Side-chain replacements in a minibinder for a Bastillevirus membrane-bound protein

The starting design was a helical minibinder of 94 residues, and it had no reliably modelled position on its target. That target was a membrane-bound protein from Bastillevirus, or possibly one domain of it. All structures and binding outcomes here were computed, not measured.

Target sequence: MEIMQFNNDNKDRVYNWVRCTTTPIHIDGEPALKILTPTGIQTARIGDYITKHFEGAYSVIHADAFILLQEKYEQYIKEW

Starting binder: HNKEELKEIFKKLKKVFEKHFPYWSEYFFDLLEAFLEELFEQFFSGDGDTLWIVFIIFLNYVEQLKPNSDPEFEEELERELKELFRFLRELVNA

Predicted structure:
């Protein structure tokens, strides 16, 4: 299982990493990737995370969701 | 180390998904099984830094399913996740 955060400085590396399942686009002048996932096409923007589970299985974790999930994880460790 | 108890938690987690998403294709169940196997492997590797990122990825997968699920799925899933987090806390504190 691999994860990469999509940023301006690594956009070409990320594109080549997901290559056959992605379409590069621009949203509001910023680079983004449309990524084919098992649940449909998802869009990764600057700051979002892309995961590779096995060959051809990708997902997108949006930057704000990643922060909330970290907080939930830390809360679960303390409370449960 | 209680491997048998952890295996039972993962078995119950998988059953929760099978109960509430019986119409899923084999592909989606293979994805779920791959997630659970990765989590299981990380618990026994003892690498806390890798474990939390894998767990975050799993939680994101679950959150994407909740809008199209029912309250019973969320309740049953949370129950099993609490047991898993209890094991994780004990591992971190050891």
């Amino acid at each position: 299982m691999e994860i990469m955060q999509f940023n301006n400085d690594n956009k070409d590396r990320v594109y080549n990493w997901v290559r056959c399942t992605t379409t590069p686009i621009h949203i509001d002048g910023e680079p983004a990737l449309k990524i084919l996932t098992p649940t449909g096409i998802q869009t990764a923007r600057i700051g979002d995370y892309i995961t590779k589970h096995f060959e051809g299985a990708y997902s997108v974790i949006h930057a704000d969701a990643f922060i909330l999930l970290q907080e939930k994880y830390e809360q679960y460790i303390k409370e449960w | 180390h209680n491997k048998e108890e952890l295996k039972e938690i993962f078995k119950k987690l998988k059953k929760v998904f099978e109960k509430h998403f019986p119409y899923w294709s084999e592909y989606f169940f293979d994805l779920l099984e791959a997630f659970l196997e990765e989590l299981f492997e990380q618990f026994f590797s003892g690498d806390g830094d890798t474990l939390w990122i894998v767990f975050i990825i799993f939680l994101n997968y679950v959150e994407q399913l909740k809008p199209n699920s029912d309250p019973e799925f969320e309740e049953e899933l949370e129950r099993e996740l609490k047991e898993l987090f209890r094991f994780l806390r004990e591992l971190v504190n050891a």

Each trial altered the incumbent, the best design so far, and was compared with it. Residues belong to the binder unless marked as the target's.

1. The L31I/K82R variant was expected to bind about as well as the incumbent. Both replacements were conservative, moving a branch point in helix 2 and keeping a positive charge in helix 4. Neither design had a dependable pose from which to read contacts, and the starting design stayed.

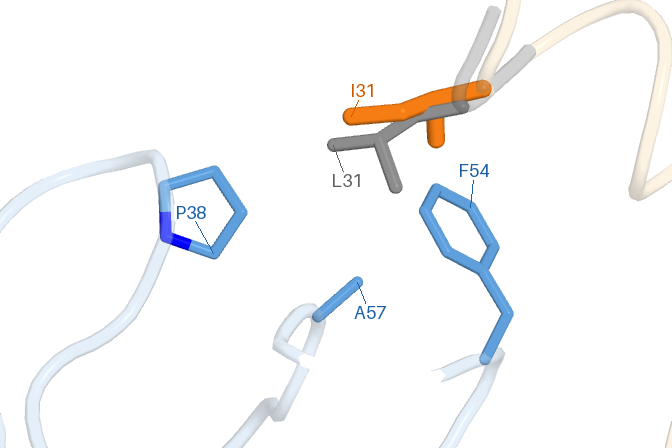
L31I near target P38, F54 and A57, with the old side chain in gray, the new one in orange and target residues in blue. In every panel, a dashed line is a polar contact in that particular model; the text goes by what most predictions agree on, which may be fewer bonds.

2. In the K82Q/F85M variant, predicted recognition of the target was poorer. Helix 4 gave up both a charge and an aromatic ring. With the binder's position still uncertain, neither loss could be singled out, and the pair was dropped.

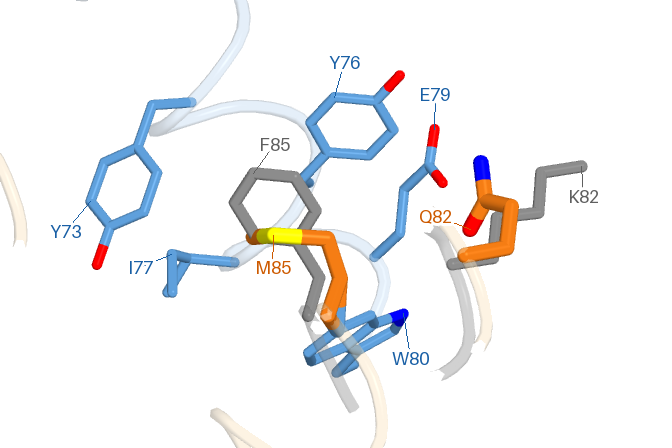
K82Q and F85M with target Y73, Y76, I77, E79 and W80.

3. Against the incumbent, V62I/R89K tied on predicted affinity. It added a carbon in helix 3 and exchanged one positive side chain for another in helix 4. No trustworthy pose emerged, and neither replacement was kept.

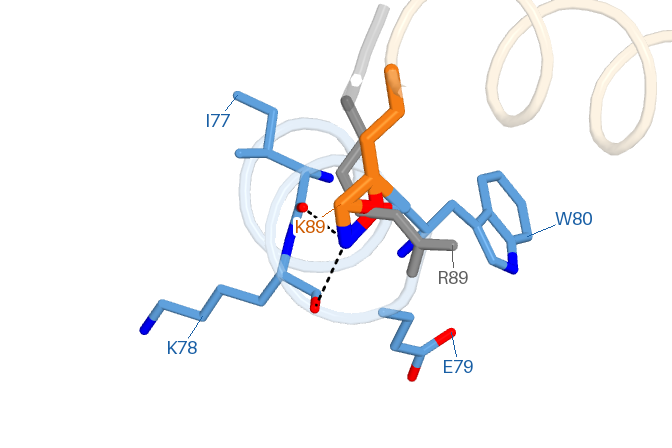
R89K with target I77, K78, E79 and W80, the old binder superimposed on the new pose.

4. Introduced alone, R89Q was a setback for predicted binding. Glutamine is shorter than arginine and uncharged. Since the lysine variant had held level, positive charge may have mattered here, although no reliable contacts supported that inference.

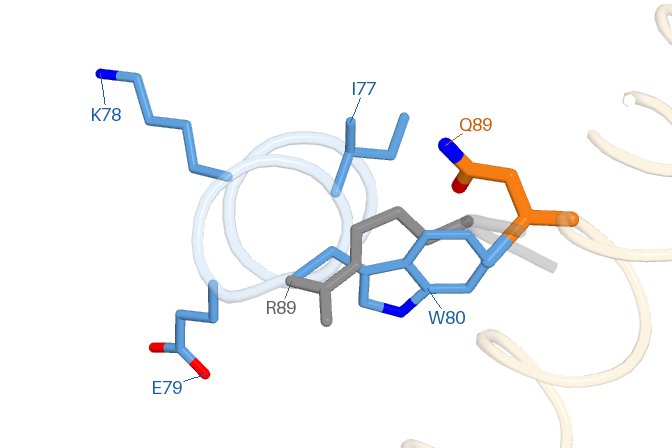
R89Q with target I77, K78, E79 and W80.

5. The I56F variant was expected to bind more weakly than the incumbent. A large, flat ring took the place of a compact branched side chain in helix 3. The pose remained unresolved, leaving the decline unexplained.

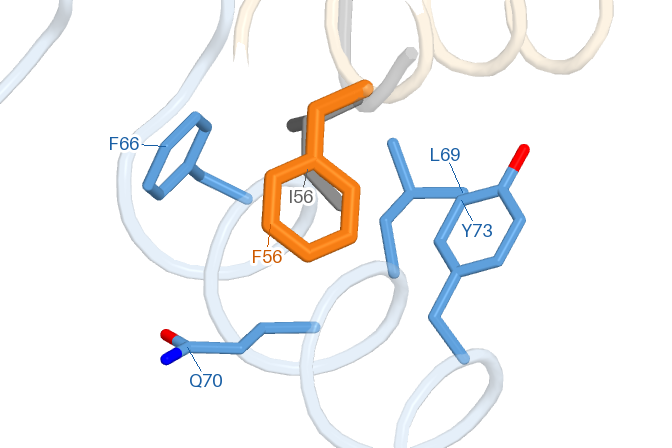
I56F with target F66, L69, Q70 and Y73.

6. With L31I alone, computed recognition was essentially intact, again without a settled pose. Alongside trial 1, this suggested that K82R had also made little difference. The incumbent kept its leucine.

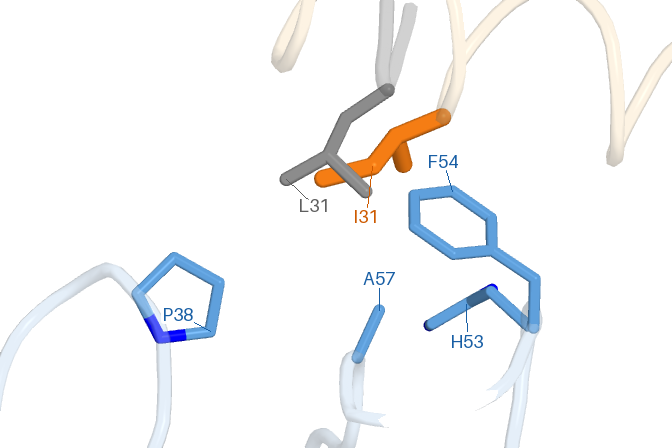
L31I with target P38, H53, F54 and A57.

7. The N60M variant lost to the incumbent on predicted affinity. Methionine lacks the amide that lets asparagine donate and accept hydrogen bonds, but the uncertain placement could not show whether helix 3 missed that group.

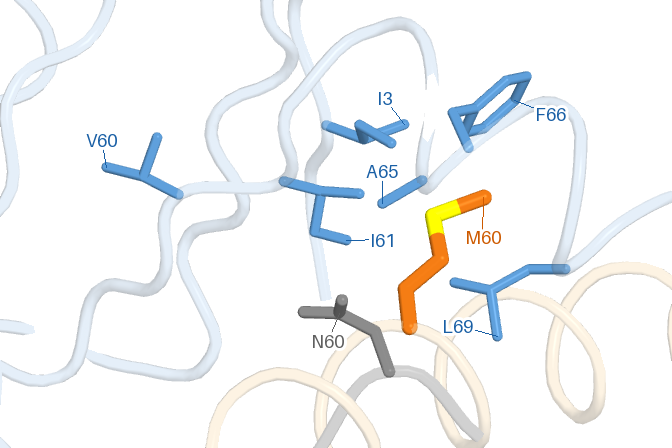
N60M with target I3, V60, I61, A65, F66 and L69.

8. The replacement I56E set predicted binding back, with the pose still undetermined. Both an aromatic and an acidic side chain had now fared worse than isoleucine, hinting that the position suited something nonpolar and moderate in size.

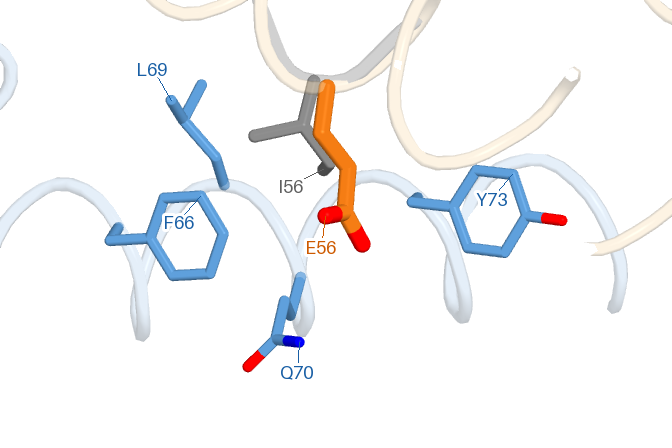
I56E with target F66, L69, Q70 and Y73.

9. Weaker binding was expected of F85Y/R89S. It added a hydroxyl to one helix 4 side chain and sharply shortened another. The result echoed the earlier removal of charge at 89, but the replacements were not separated and there was no credible pose to consult.

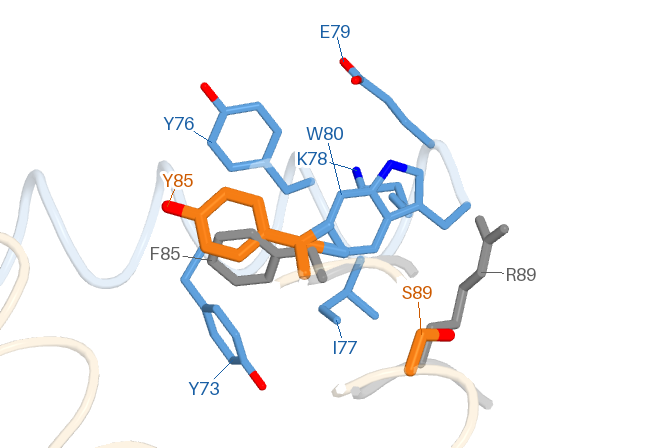
F85Y and R89S with target Y73, Y76, I77, K78, E79 and W80.

10. In the I57S/N68L variant, predicted recognition was better, and it became the incumbent. The binder now had a well-defined pose, with S57 in helix 3 resting against target M1, while L68 in the same helix made no consistent target contact. The small serine may have let the helix settle closer, or leucine, which favors helices more than asparagine does, may have steadied the binder. The trial could not apportion the credit.

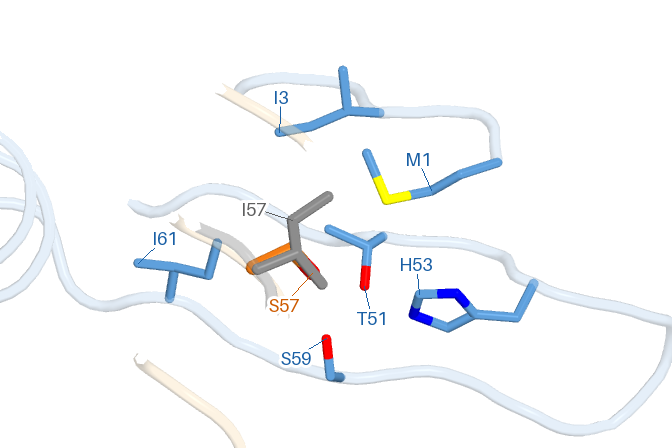
I57S with target M1, I3, T51, H53, S59 and I61.

11. Against this incumbent, Y27E won on predicted affinity and was carried forward. In helix 2, the tyrosine had lain against target P38, G56 and A57 and hydrogen-bonded to the target's G56 backbone. Glutamate kept only the contact with target P38, and E38 also lost a hydrogen bond to the backbone of target M1. These losses did not explain the gain, a reminder that a more extensive interface need not be a better one.

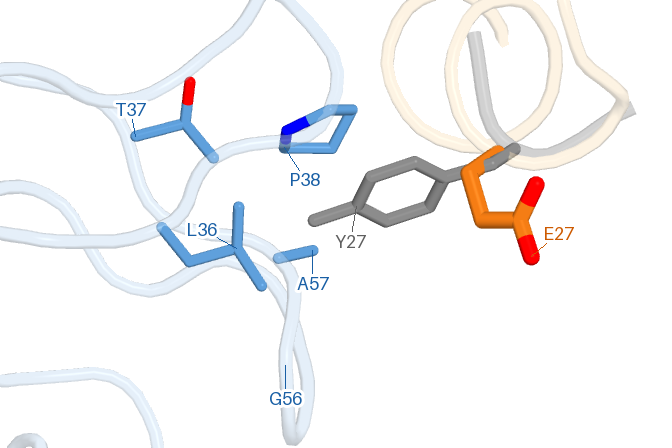
Y27E with target L36, T37, P38, G56 and A57.

12. W52M improved computed binding and joined the incumbent. The tryptophan in helix 3 had touched target F66, Q70 and Y73, whereas methionine reached only the last two. Elsewhere, I53 drew away from target I3, and the salt bridge from E63 to target K72 disappeared. A slim, flexible side chain may have fitted the target's helical surface more easily than a rigid double ring, though the contacts did not establish that.

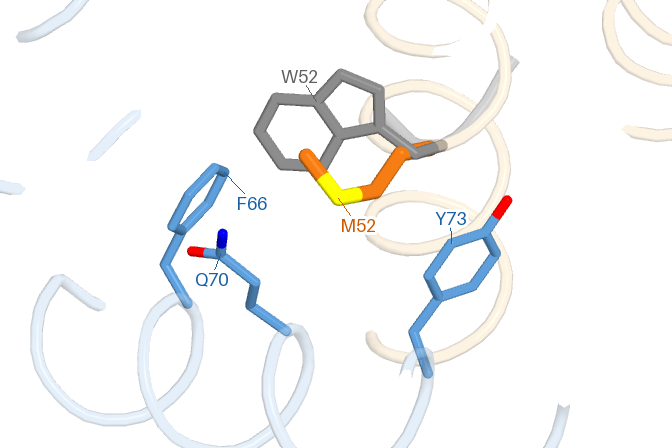
W52M with target F66, Q70 and Y73.

13. The F55M/E63Y variant was expected to bind far more weakly, and it was discarded. In helix 3, M55 met target Y73 just as the phenylalanine had. E63 had only grazed target L69 and K72, and tyrosine pressed against both, while removing a negative charge beside that lysine. Nearby, I53 gained contact with target I3 and F66, and I56 with target I61. However, F28, D30 and E78 parted from target T39, F54 and W80, respectively, suggesting that a closer fit along helix 3 came at the expense of the helices flanking it.

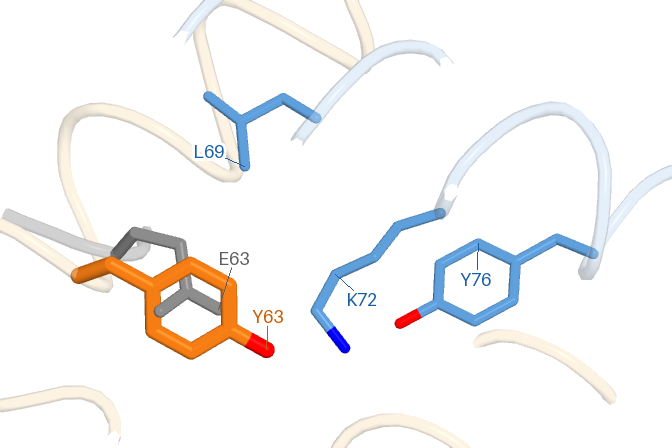
E63Y with target L69, K72 and Y76.

14. With R89K alone, predicted recognition was poorer, so arginine stayed. In helix 4 it had hydrogen-bonded to the backbone of target I77 and W80. Lysine merely leaned on those residues, and E78 lost touch with target W80. Arginine's broad guanidinium group can reach several backbone carbonyls at once, which probably made it more useful here than charge alone. The tie in trial 3 had involved a second replacement and a binder without a defined pose.

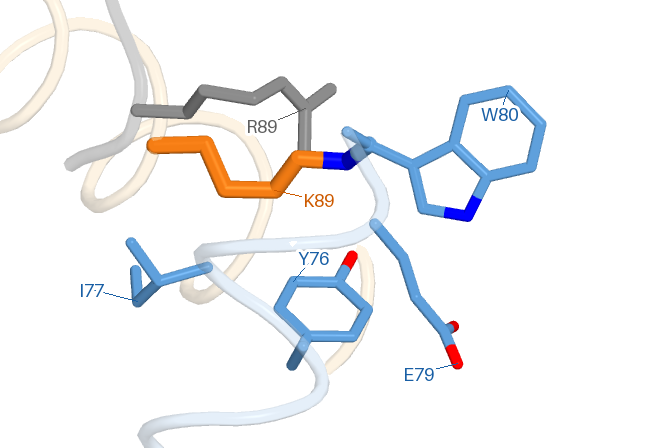
R89K with target Y76, I77, E79 and W80.

15. The F55M/V92L variant beat the incumbent on predicted affinity and replaced it. M55 again preserved the contact with target Y73. Near the end of helix 4, valine had made no lasting target contact, but the longer leucine reached target I77. That added hydrophobic packing was a plausible source of the gain, though neither replacement was tested alone. The result also cast suspicion on E63Y for the decline in trial 13.

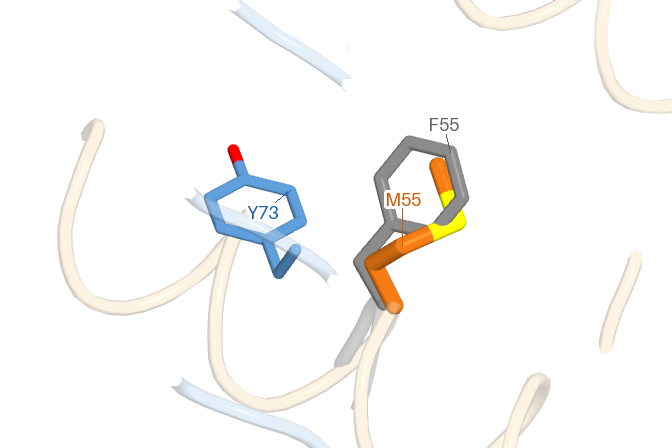
F55M with target Y73.

16. L31V/F85M was a severe setback for predicted binding and was dropped. L31 had sat against target P38 and H53, while valine touched target P38 and F54. F85 had spanned target Y73, Y76, I77 and W80, and methionine retained only the tyrosines. E38 left target H53, trading its hydrogen bond there for one to the backbone of target M1. M52 lost target Q70, and K66 came close to the like-charged target K72. Trimming two hydrophobic side chains together apparently unsettled much of the interface.

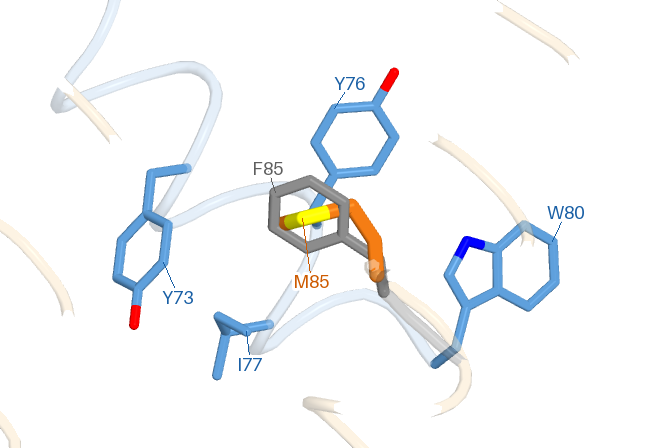
F85M with target Y73, Y76, I77 and W80.

17. The I53L variant was expected to bind on a par with the incumbent and was not adopted. Isoleucine in helix 3 had only brushed target M1 and I3, while leucine settled against target F66. The position seemed to tolerate either shape, with no clear reward for the new contact.

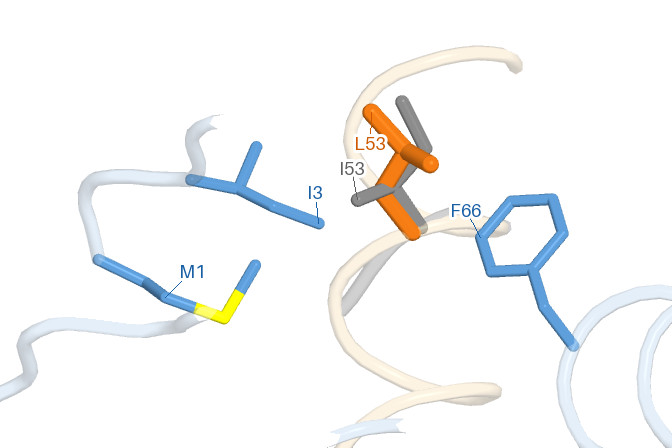
I53L with target M1, I3 and F66.

18. In the F35I/E38I variant, predicted recognition was far poorer, and the incumbent stood. Both helix 2 positions still touched target H53, and I38 still met target M1, but isoleucine could not supply glutamate's hydrogen bond to the histidine. F28, S57 and L92 lost their contacts with target T39, M1 and I77, respectively, and K66 again approached target K72. The missing hydrogen bond, the missing aromatic ring, or both may have loosened the binder's seating.

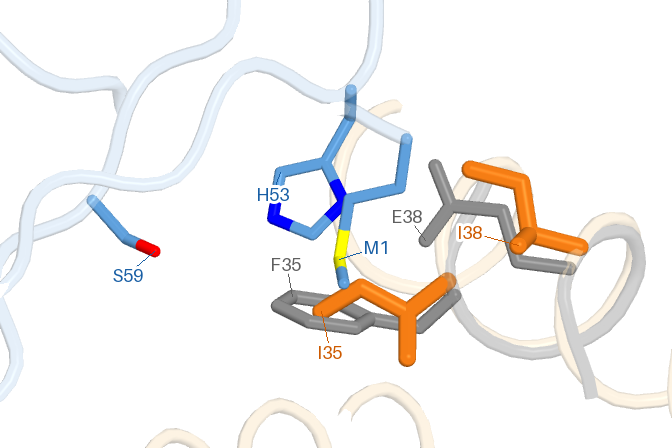
F35I and E38I with target M1, H53 and S59.

The best design overall came from trial 15 and carried Y27E/W52M/F55M/I57S/N68L/V92L. It was predicted to bind far better than the start, with a confidently modelled interface.

Final binder: HNKEELKEIFKKLKKVFEKHFPYWSEEFFDLLEAFLEELFEQFFSGDGDTLMIVMISFLNYVEQLKPLSDPEFEEELERELKELFRFLRELLNA

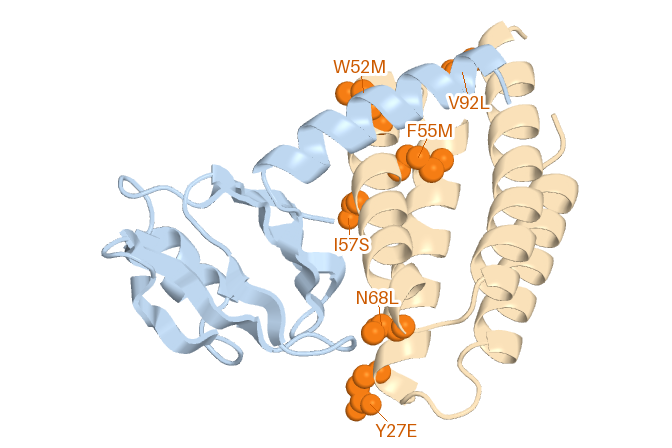
The whole final complex, with the target in pale blue, the binder in pale orange and side chains that differ from the start as orange spheres.

For this target, the predictions favored a binder that engaged it with three helices. In helix 2, L31 and F35 packed around target H53 and E38 hydrogen-bonded to it. E27 and F28 met the target loop at P38 and T39, with glutamate preferred to tyrosine at 27.

In helix 3, the models favored moderate nonpolar side chains, with M52, M55 and I56 covering target F66, L69, Q70 and Y73. Polar residues completed that face: S57 sat against target M1, N60 and Q64 hydrogen-bonded to the backbone of target V60, Q64 also bonded to target Q42, and E63 formed a salt bridge with target K72 in the final model.

In helix 4, the favored design laid the ring of F85 across target Y73, Y76, I77 and W80. L88 and L92 packed against target I77, and R89 held the backbone of target W80.

The predictions argued against tryptophan at 52, phenylalanine or glutamate at 56, methionine at 60, and giving up arginine at 89. Tyrosine at 63, smaller side chains at 31 and 85, and isoleucines at 35 and 38 also looked best avoided, although those warnings rested on paired replacements.